# Shaping a minibinder for UPF0102 protein B5E84_09530

The target is the bacterial UPF0102 protein B5E84_09530.

Target sequence: MNNRRKGSIREHLAAAYLAEQGLEILEYNYRTARGEIDLVAREGDTLVFVEVKYRKDSRMGFPQEAVTRSKQQTIRQTAAAYLAERTEGAGHPCRFDVVAVLGEEITWIRNAF

Starting binder sequence: VAPGLRYPDEPYSLEEQREGLVLARGVIRRARRARRDPRLTPDLRPVAEAAQYLLDALLRDVRADARARQ

Co-folded model of the target and the binder:
């Protein structure tokens, strides 16, 4: 497990926030030939795959549905690869969250897709 | 702080440090200001703690870089 892999500043902030919420941070930037997952975390037995979104200027706001259907499918495929590689295919409950950093605010959207 | 949440072996660049300090301080300030009106404010303690963790980590990089230049 490469849990010391560098995340971006925003991913590091998001990870720290989720850790303060009680989640265990497993991995940054899990990548395959077809896609990547910004953060992988765990809440109890549930694997949580996290997309980190960032907008520097909070005046514009951030729509809750900013992850496109195509990106969602890519993330789901990459999560399936994670399960095969990191858990040997063991059946874990999974969910997909978004952490949005909008200027100086953090919003956590559970089960975002 | 949960396991795996460790400062990376590869330090952030000077530009990343600068941007990260601005972000961390801004998040802390906003979270603390929001507490002044608890009727409308969710519990932002986890936000403030996360930003403080990042701030502390970045300040260690800043100090190490300053020592290296002397």
């Amino acid at each position: 497990m490469n849990n010391r892999r560098k995340g971006s500043i925003r991913e590091h902030l998001a990870a720290a926030y989720l850790a303060e919420q009680g989640l265990e941070i497993l991995e940054y930037n899990y990548r395959t030939a077809r896609g990547e997952i910004d953060l992988v975390a765990r809440e109890g037995d549930t694997l949580v795959f996290v997309e980190v979104k960032y907008r520097k200027d909070s005046r514009m706001g951030f729509p809750q549905e900013a992850v496109t259907r195509s990106k969602q499918q890519t993330i789901r495929q990459t999560a399936a690869a994670y399960l095969a590689e990191r858990t040997e295919g063991a059946g874990h409950p999974c969910r997909f969250d978004v952490v949005a950093v909008l200027g100086e605010e953090i919003t956590w959207i559970r089960n975002a897709f | 702080v949960a396991p795996g949440l460790r400062y990376p072996d590869e330090p952030y660049s000077l530009e990343e440090q600068r941007e990260g300090l601005v972000l961390a301080r801004g998040v802390i300030r906003r979270a603390r200001r929001a507490r002044r009106d608890p009727r409308l404010t969710p519990d932002l303690r986890p936000v403030a703690e996360a930003a403080q963790y990042l701030l502390d980590a970045l300040l260690r990089d800043v100090r190490a870089d300053a020592r290296a230049r002397q």

None of these binders has been made or tested, so every structure and binding effect here is a prediction.

## The binder's opening loop and first helix

What happens when the binder takes E10Y and R29N together? E10, in the opening loop, rests against target K6, while R29, in the first helix, forms a salt bridge with target E104.

Predicted affinity is much lower, and the starting design remains the baseline, the best version so far. The variant cannot be placed reliably on the target. Each replacement removes a charge beside an oppositely charged partner, which may matter, but their effects cannot be separated.

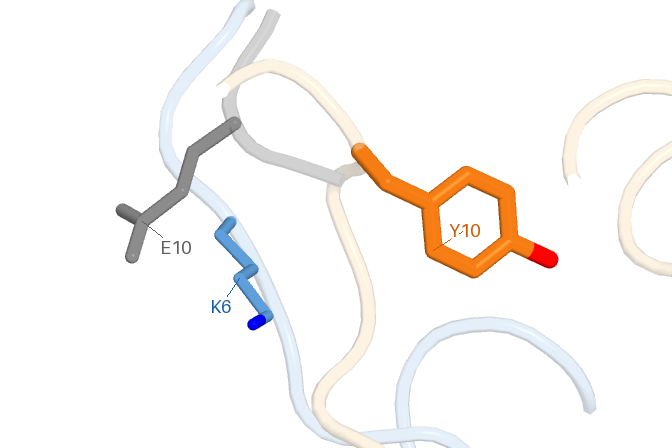
E10Y near target K6, with the old side chain in gray, the new one in orange and the target in blue. Only one of the repeated predictions is pictured each time, with dashes for its possible hydrogen bonds; the text counts only contacts that most of the models share.

How does the binder fare with P3R and E19D? Loop residue P3 has no consistent partner, and E19, in the first helix, makes a salt bridge with target R10.

The predicted effect is strongly negative, so neither is kept. No dependable binding arrangement emerges. Aspartate has glutamate's charge but is a carbon shorter, so it might struggle to reach R10. Losing the proline could also loosen the loop.

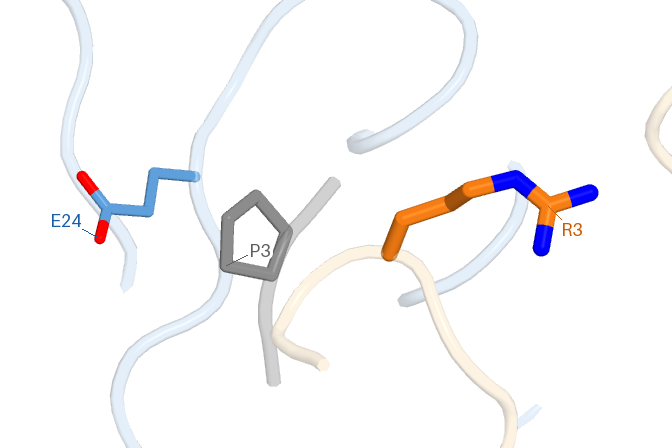
P3R overlaid on the baseline's pose, with target E24.

What do G20I and L23D do in the first helix? Binder G20 only grazes target I9, while binder L23 sits against target L13.

The pair is predicted to be harmful and is dropped. The variant's position is uncertain, but chemistry suggests an explanation: aspartate puts a charge against a hydrophobic patch, where shedding water is costly. Isoleucine also adds bulk where glycine needs almost no room.

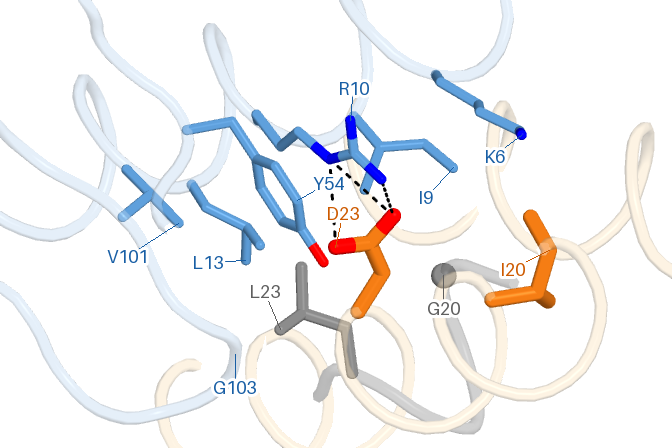
G20I and L23D among target residues including I9, R10 and L13.

## Around binder positions 7 and 47

What comes of pairing Y7F with V47Q? The binder's loop residue Y7 brushes target R4 and H12. Its V47, in the second helix, lies against target Y17 and I106.

Predicted affinity is higher, and both replacements enter the baseline. F7 settles against target H12 and Y28, and binder L5 gains contact with target A19. Q47 keeps valine's neighbors and adds a hydrogen bond to the backbone of target I106. Glutamine plausibly suits this spot because its carbon chain can pack while its amide reaches the strand, though this trial alone cannot divide the credit.

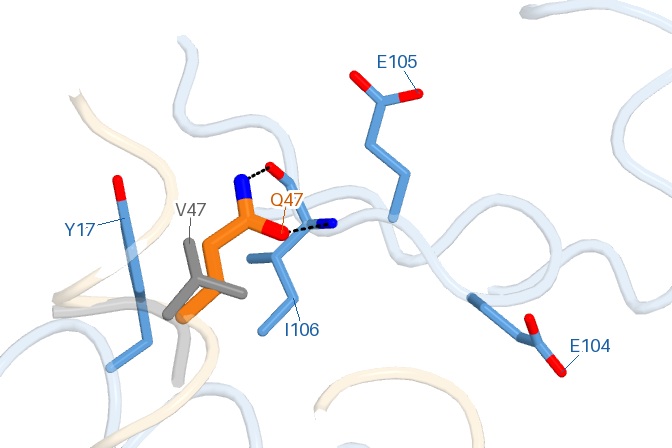
V47Q beside target Y17, E104, E105 and I106.

How does the loop respond to L5S and F7Y? Binder L5 nestles among target A15, A16, A19 and I25, and binder F7 touches target H12 and Y28.

Predicted affinity is about the same, so the baseline stands. S5 only skims target Y28, and Y7 has no lasting contact. Binder E10 and E16 also lose touch with target K6 and I9, respectively. Apparently this part of the loop contributes less than its packing suggests.

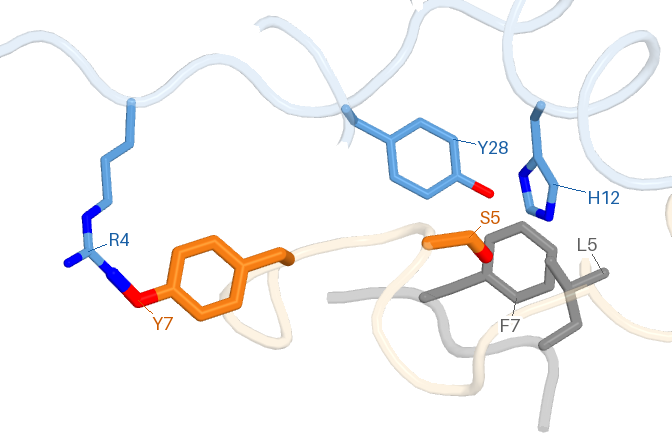
L5S and F7Y with target R4, H12 and Y28.

What about R6T on its own? Binder R6, in the same loop, makes only glancing contact with target R4 and Y28.

The replacement is predicted to be harmless, but brings no gain and is not kept. T6 finds no regular partner, and the same contacts of binder E10 and E16 disappear. The long, charged side chain seems dispensable here.

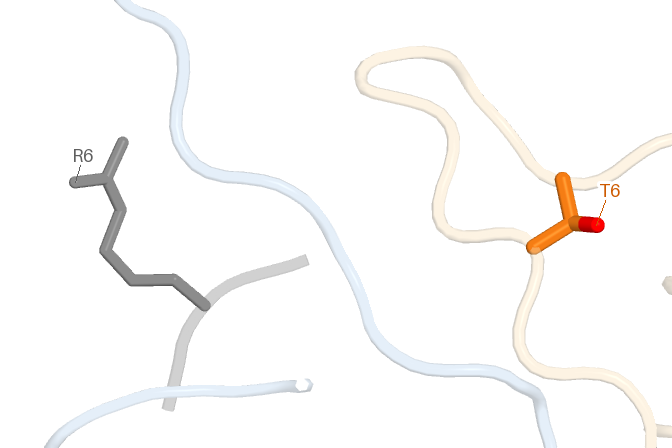
R6T, with no target residue near enough to draw.

Where do P11D and Y53L take the design? Binder P11, in the loop, lightly touches target K6, and Y53, in the binder's second helix, just reaches target A16.

Predicted affinity is far lower, leaving the baseline in place. D11 makes a backbone hydrogen bond to target K6, and L53 grazes target E20. These contacts do not explain the drop. Proline's rigidity or tyrosine's ring may help support the binder's own shape.

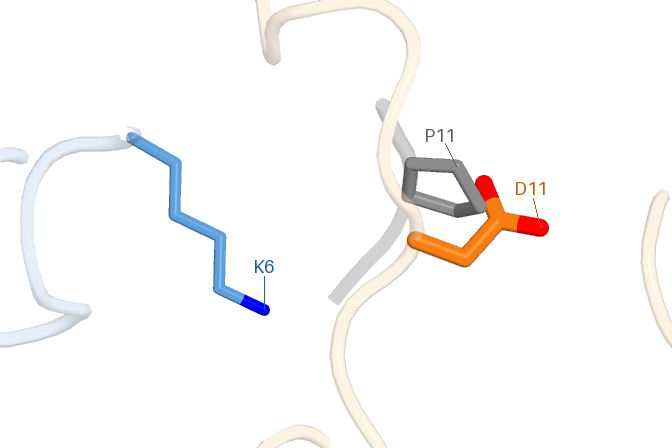
P11D next to target K6.

What does Q47Y do in the second helix? Binder Q47 lies against target Y17 and I106 and hydrogen bonds to the I106 backbone.

This single replacement is predicted to be very harmful, and Q47 stays. The variant has no trustworthy placement on the target. Since both valine and glutamine fit here, the likely trouble is a rigid ring too large for the space between the target's helix and strand.

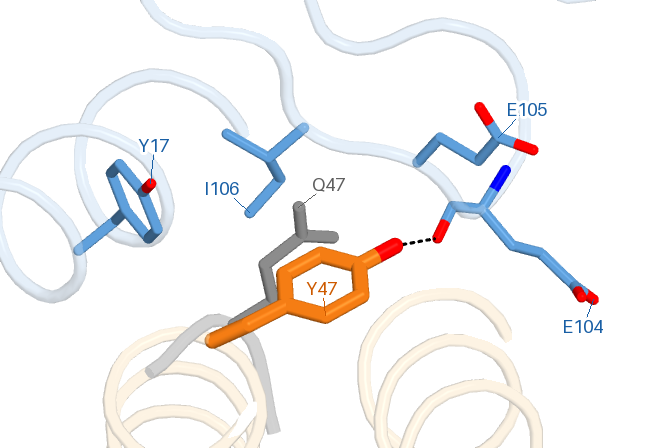
Q47Y with target Y17, E104, E105 and I106.

What follows from F7Q and R29Q? The binder's F7 leans on target H12 and Y28, while its R29 makes only marginal contact with target E104 in this baseline.

The predicted effect is roughly neutral, and neither is carried forward. The glutamines make no persistent target contacts, and binder L5 parts from target A19. Neither the ring nor the arginine appears essential in this setting.

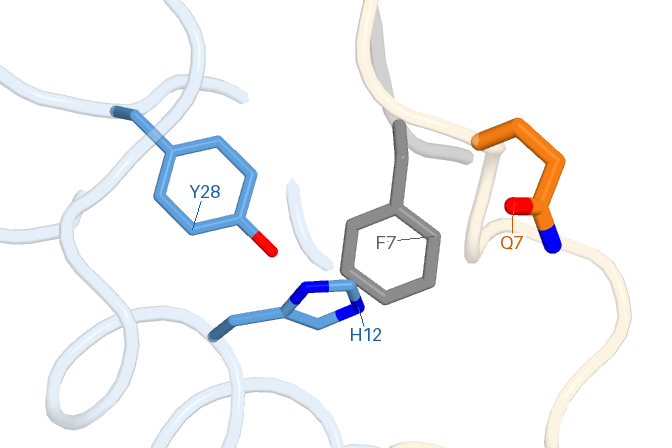
F7Q near target H12 and Y28.

And what if F7D puts a charge in the loop? It replaces the same binder ring that meets target H12 and Y28.

Predicted affinity is essentially unchanged, so F7 remains. D7 has no stable partner, and binder E16 loses contact with target I9. Position 7 evidently tolerates very different side chains, which points to V47Q as the likelier source of the earlier gain.

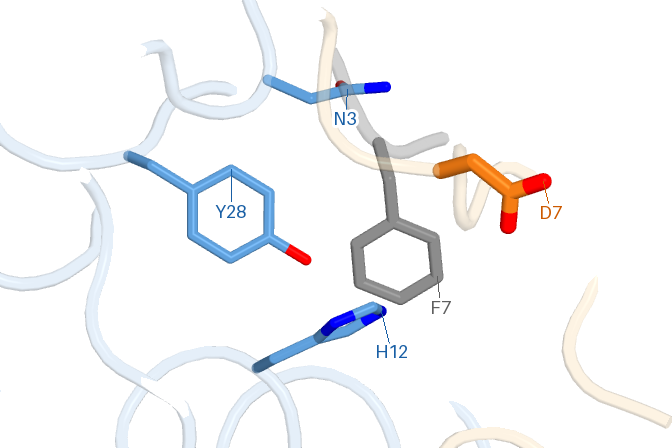
F7D with target N3, H12 and Y28.

## Along the target's helix and neighboring strand

How do P8V and L54M play out? Binder P8, in the loop, skims target R5 and K6, and L54, in the second helix, presses against target L13.

Predicted affinity is lower, and the pair is set aside. V8 has no consistent contact, M54 reaches target I9 as well as L13, and binder E16 loses its contact with I9. A wider reach need not mean a better fit: flexible methionine may cost more to hold still, or the loop may miss its proline.

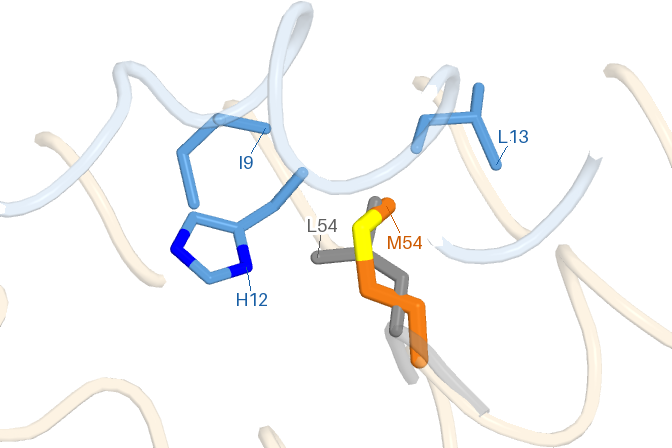
L54M beside target I9, H12 and L13.

What is the effect of E49D with A51K, both in the second helix? Binder E49 lies against target E20, and binder A51 sits at the edge of target L13.

Together they are predicted to be strongly harmful, so the baseline holds. The model gives no reliable arrangement to inspect. A long, charged lysine may fit poorly in alanine's small space beside a leucine, while aspartate retains a negative charge near target E20.

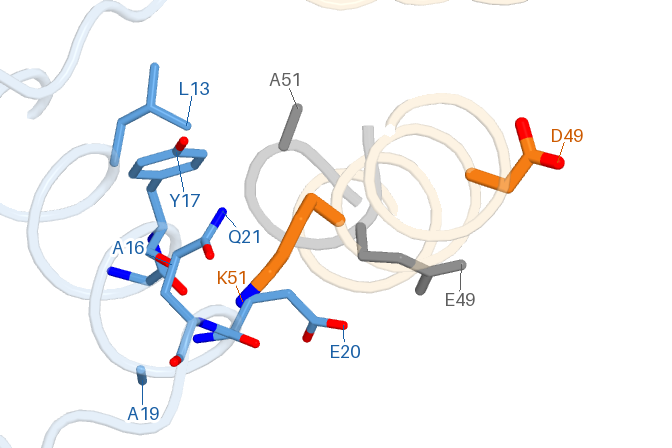
E49D and A51K overlaid on the baseline's pose, with target residues including L13, Y17 and E20.

What changes with Y12M and R30E? The binder's loop residue Y12 contacts target I9 and H12 and hydrogen bonds to the histidine. Its first-helix R30 runs along target E104 and E105, forming a salt bridge with E105.

The predicted effect is large and negative, and neither is adopted. Where this variant would sit is unclear. Reversing the charge beside the target's glutamates probably causes repulsion, and methionine lacks tyrosine's hydrogen-bonding hydroxyl. Either or both could be responsible.

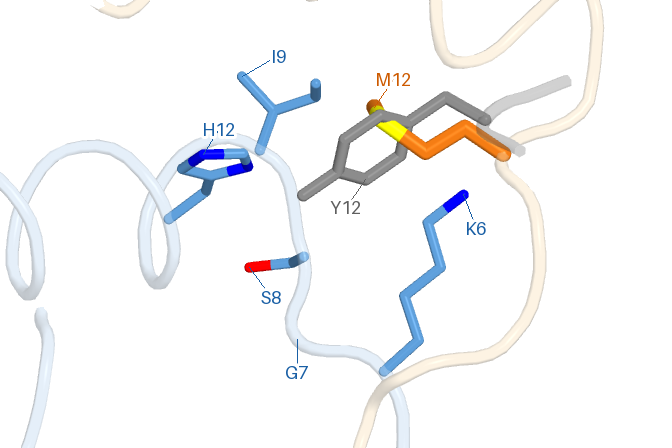
Y12M overlaid on the baseline's pose, with target residues including K6, I9 and H12.

How does Y12L combine with V27F? Binder Y12 again starts against target I9 and H12, and V27, in the first helix, touches target E104.

This variant has lower predicted affinity and is not kept. L12 still meets target I9 but loses H12, hydrogen bond included. F27 spreads across target L13, V101, E104, E105 and I106, while binder L5, E10 and E16 lose contacts. The extra packing may fail to repay the loss at H12, or the new ring may itself nudge the binder out of position.

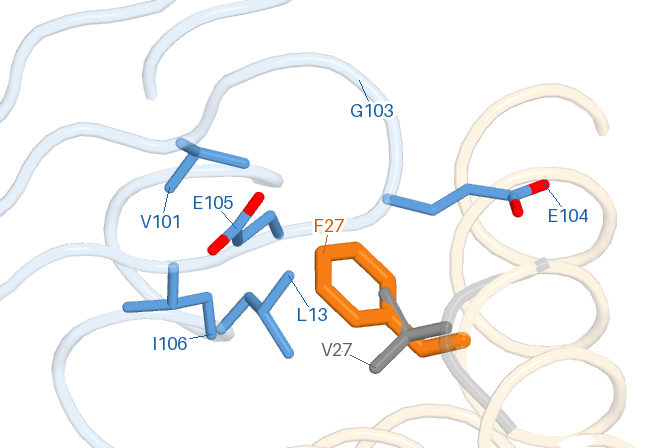
V27F among target L13, V101, G103, E104, E105 and I106.

## The second helix and the loop leading into it

What do P46K and E49R bring to the second helix? Binder P46 rests on target Y17, and binder E49 on target E20.

The pair is predicted to be helpful and joins the baseline. K46 lies against target E20 and hydrogen bonds to target Q21, while R49 forms a salt bridge with E20. Binder D43 now touches and hydrogen bonds to target Y17, and binder P8 meets target Y28. Offering E20 positive neighbors in place of a negative one is a likely reason, although neither replacement is tried alone.

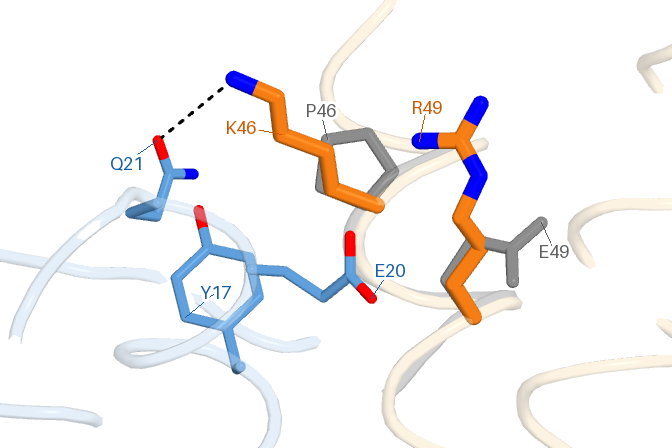
P46K and E49R with target Y17, E20 and Q21.

What does P38G do? Binder P38 sits in the loop between the helices and makes no sustained contact with the target.

The predicted effect is positive, and the replacement is kept. G38 has no regular target partner either, so contacts do not account for the result. Glycine might let the turn relax and the helices settle more comfortably.

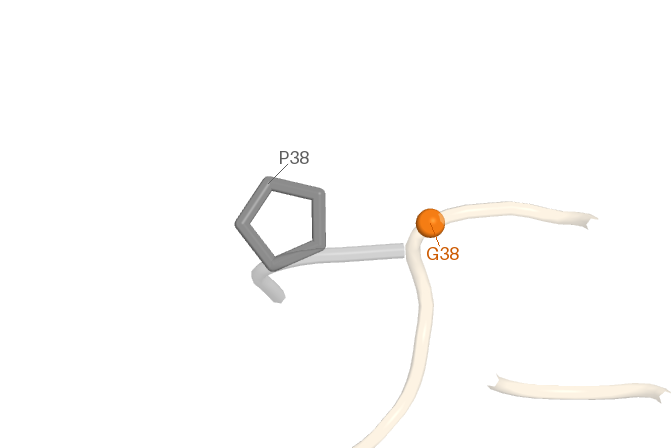
P38G, with no target residue close enough to show.

## The interface as a whole

The best design overall carries Y7F, P38G, P46K, V47Q and E49R, and its predicted affinity is much higher than that of the starting binder.

Final binder sequence: VAPGLRFPDEPYSLEEQREGLVLARGVIRRARRARRDGRLTPDLRKQARAAQYLLDALLRDVRADARARQ

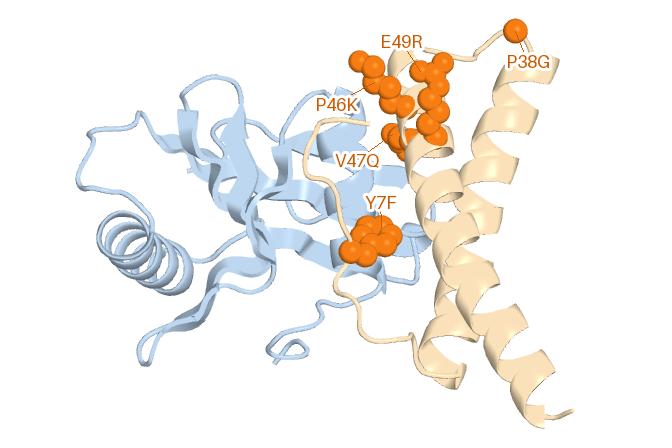
The final complex, with the target in pale blue, the binder in pale orange and side chains that differ from the start as orange spheres.

The predictions favor a compact hydrophobic center, with binder L23 and L54 against target L13, and binder A50 against target A16 and Y17. At binder position 47 they favor glutamine, which packs beside target Y17 and bonds to the backbone of target I106. Tyrosine appears to suit binder position 12, combining packing on target I9 with a hydrogen bond to target H12.

Around that center, the favored designs match charges: binder E19 faces target R10, binder R30 faces target E105, and binder K46 and R49 face target E20, although the R49 salt bridge does not persist in the final model. Binder positions 5 to 7 are permissive, and glycine is preferred to proline at position 38.

The clearest thing to avoid is a bulky tyrosine at binder position 47. The other warnings come from paired replacements and are less certain: adding charge at binder position 23 or 51 beside target L13, shortening binder E19, reversing the charge of binder R30, or giving up binder Y12. The predictions also weigh heavily against E10Y with R29N and P11D with Y53L, so even residues with modest target contact deserve care.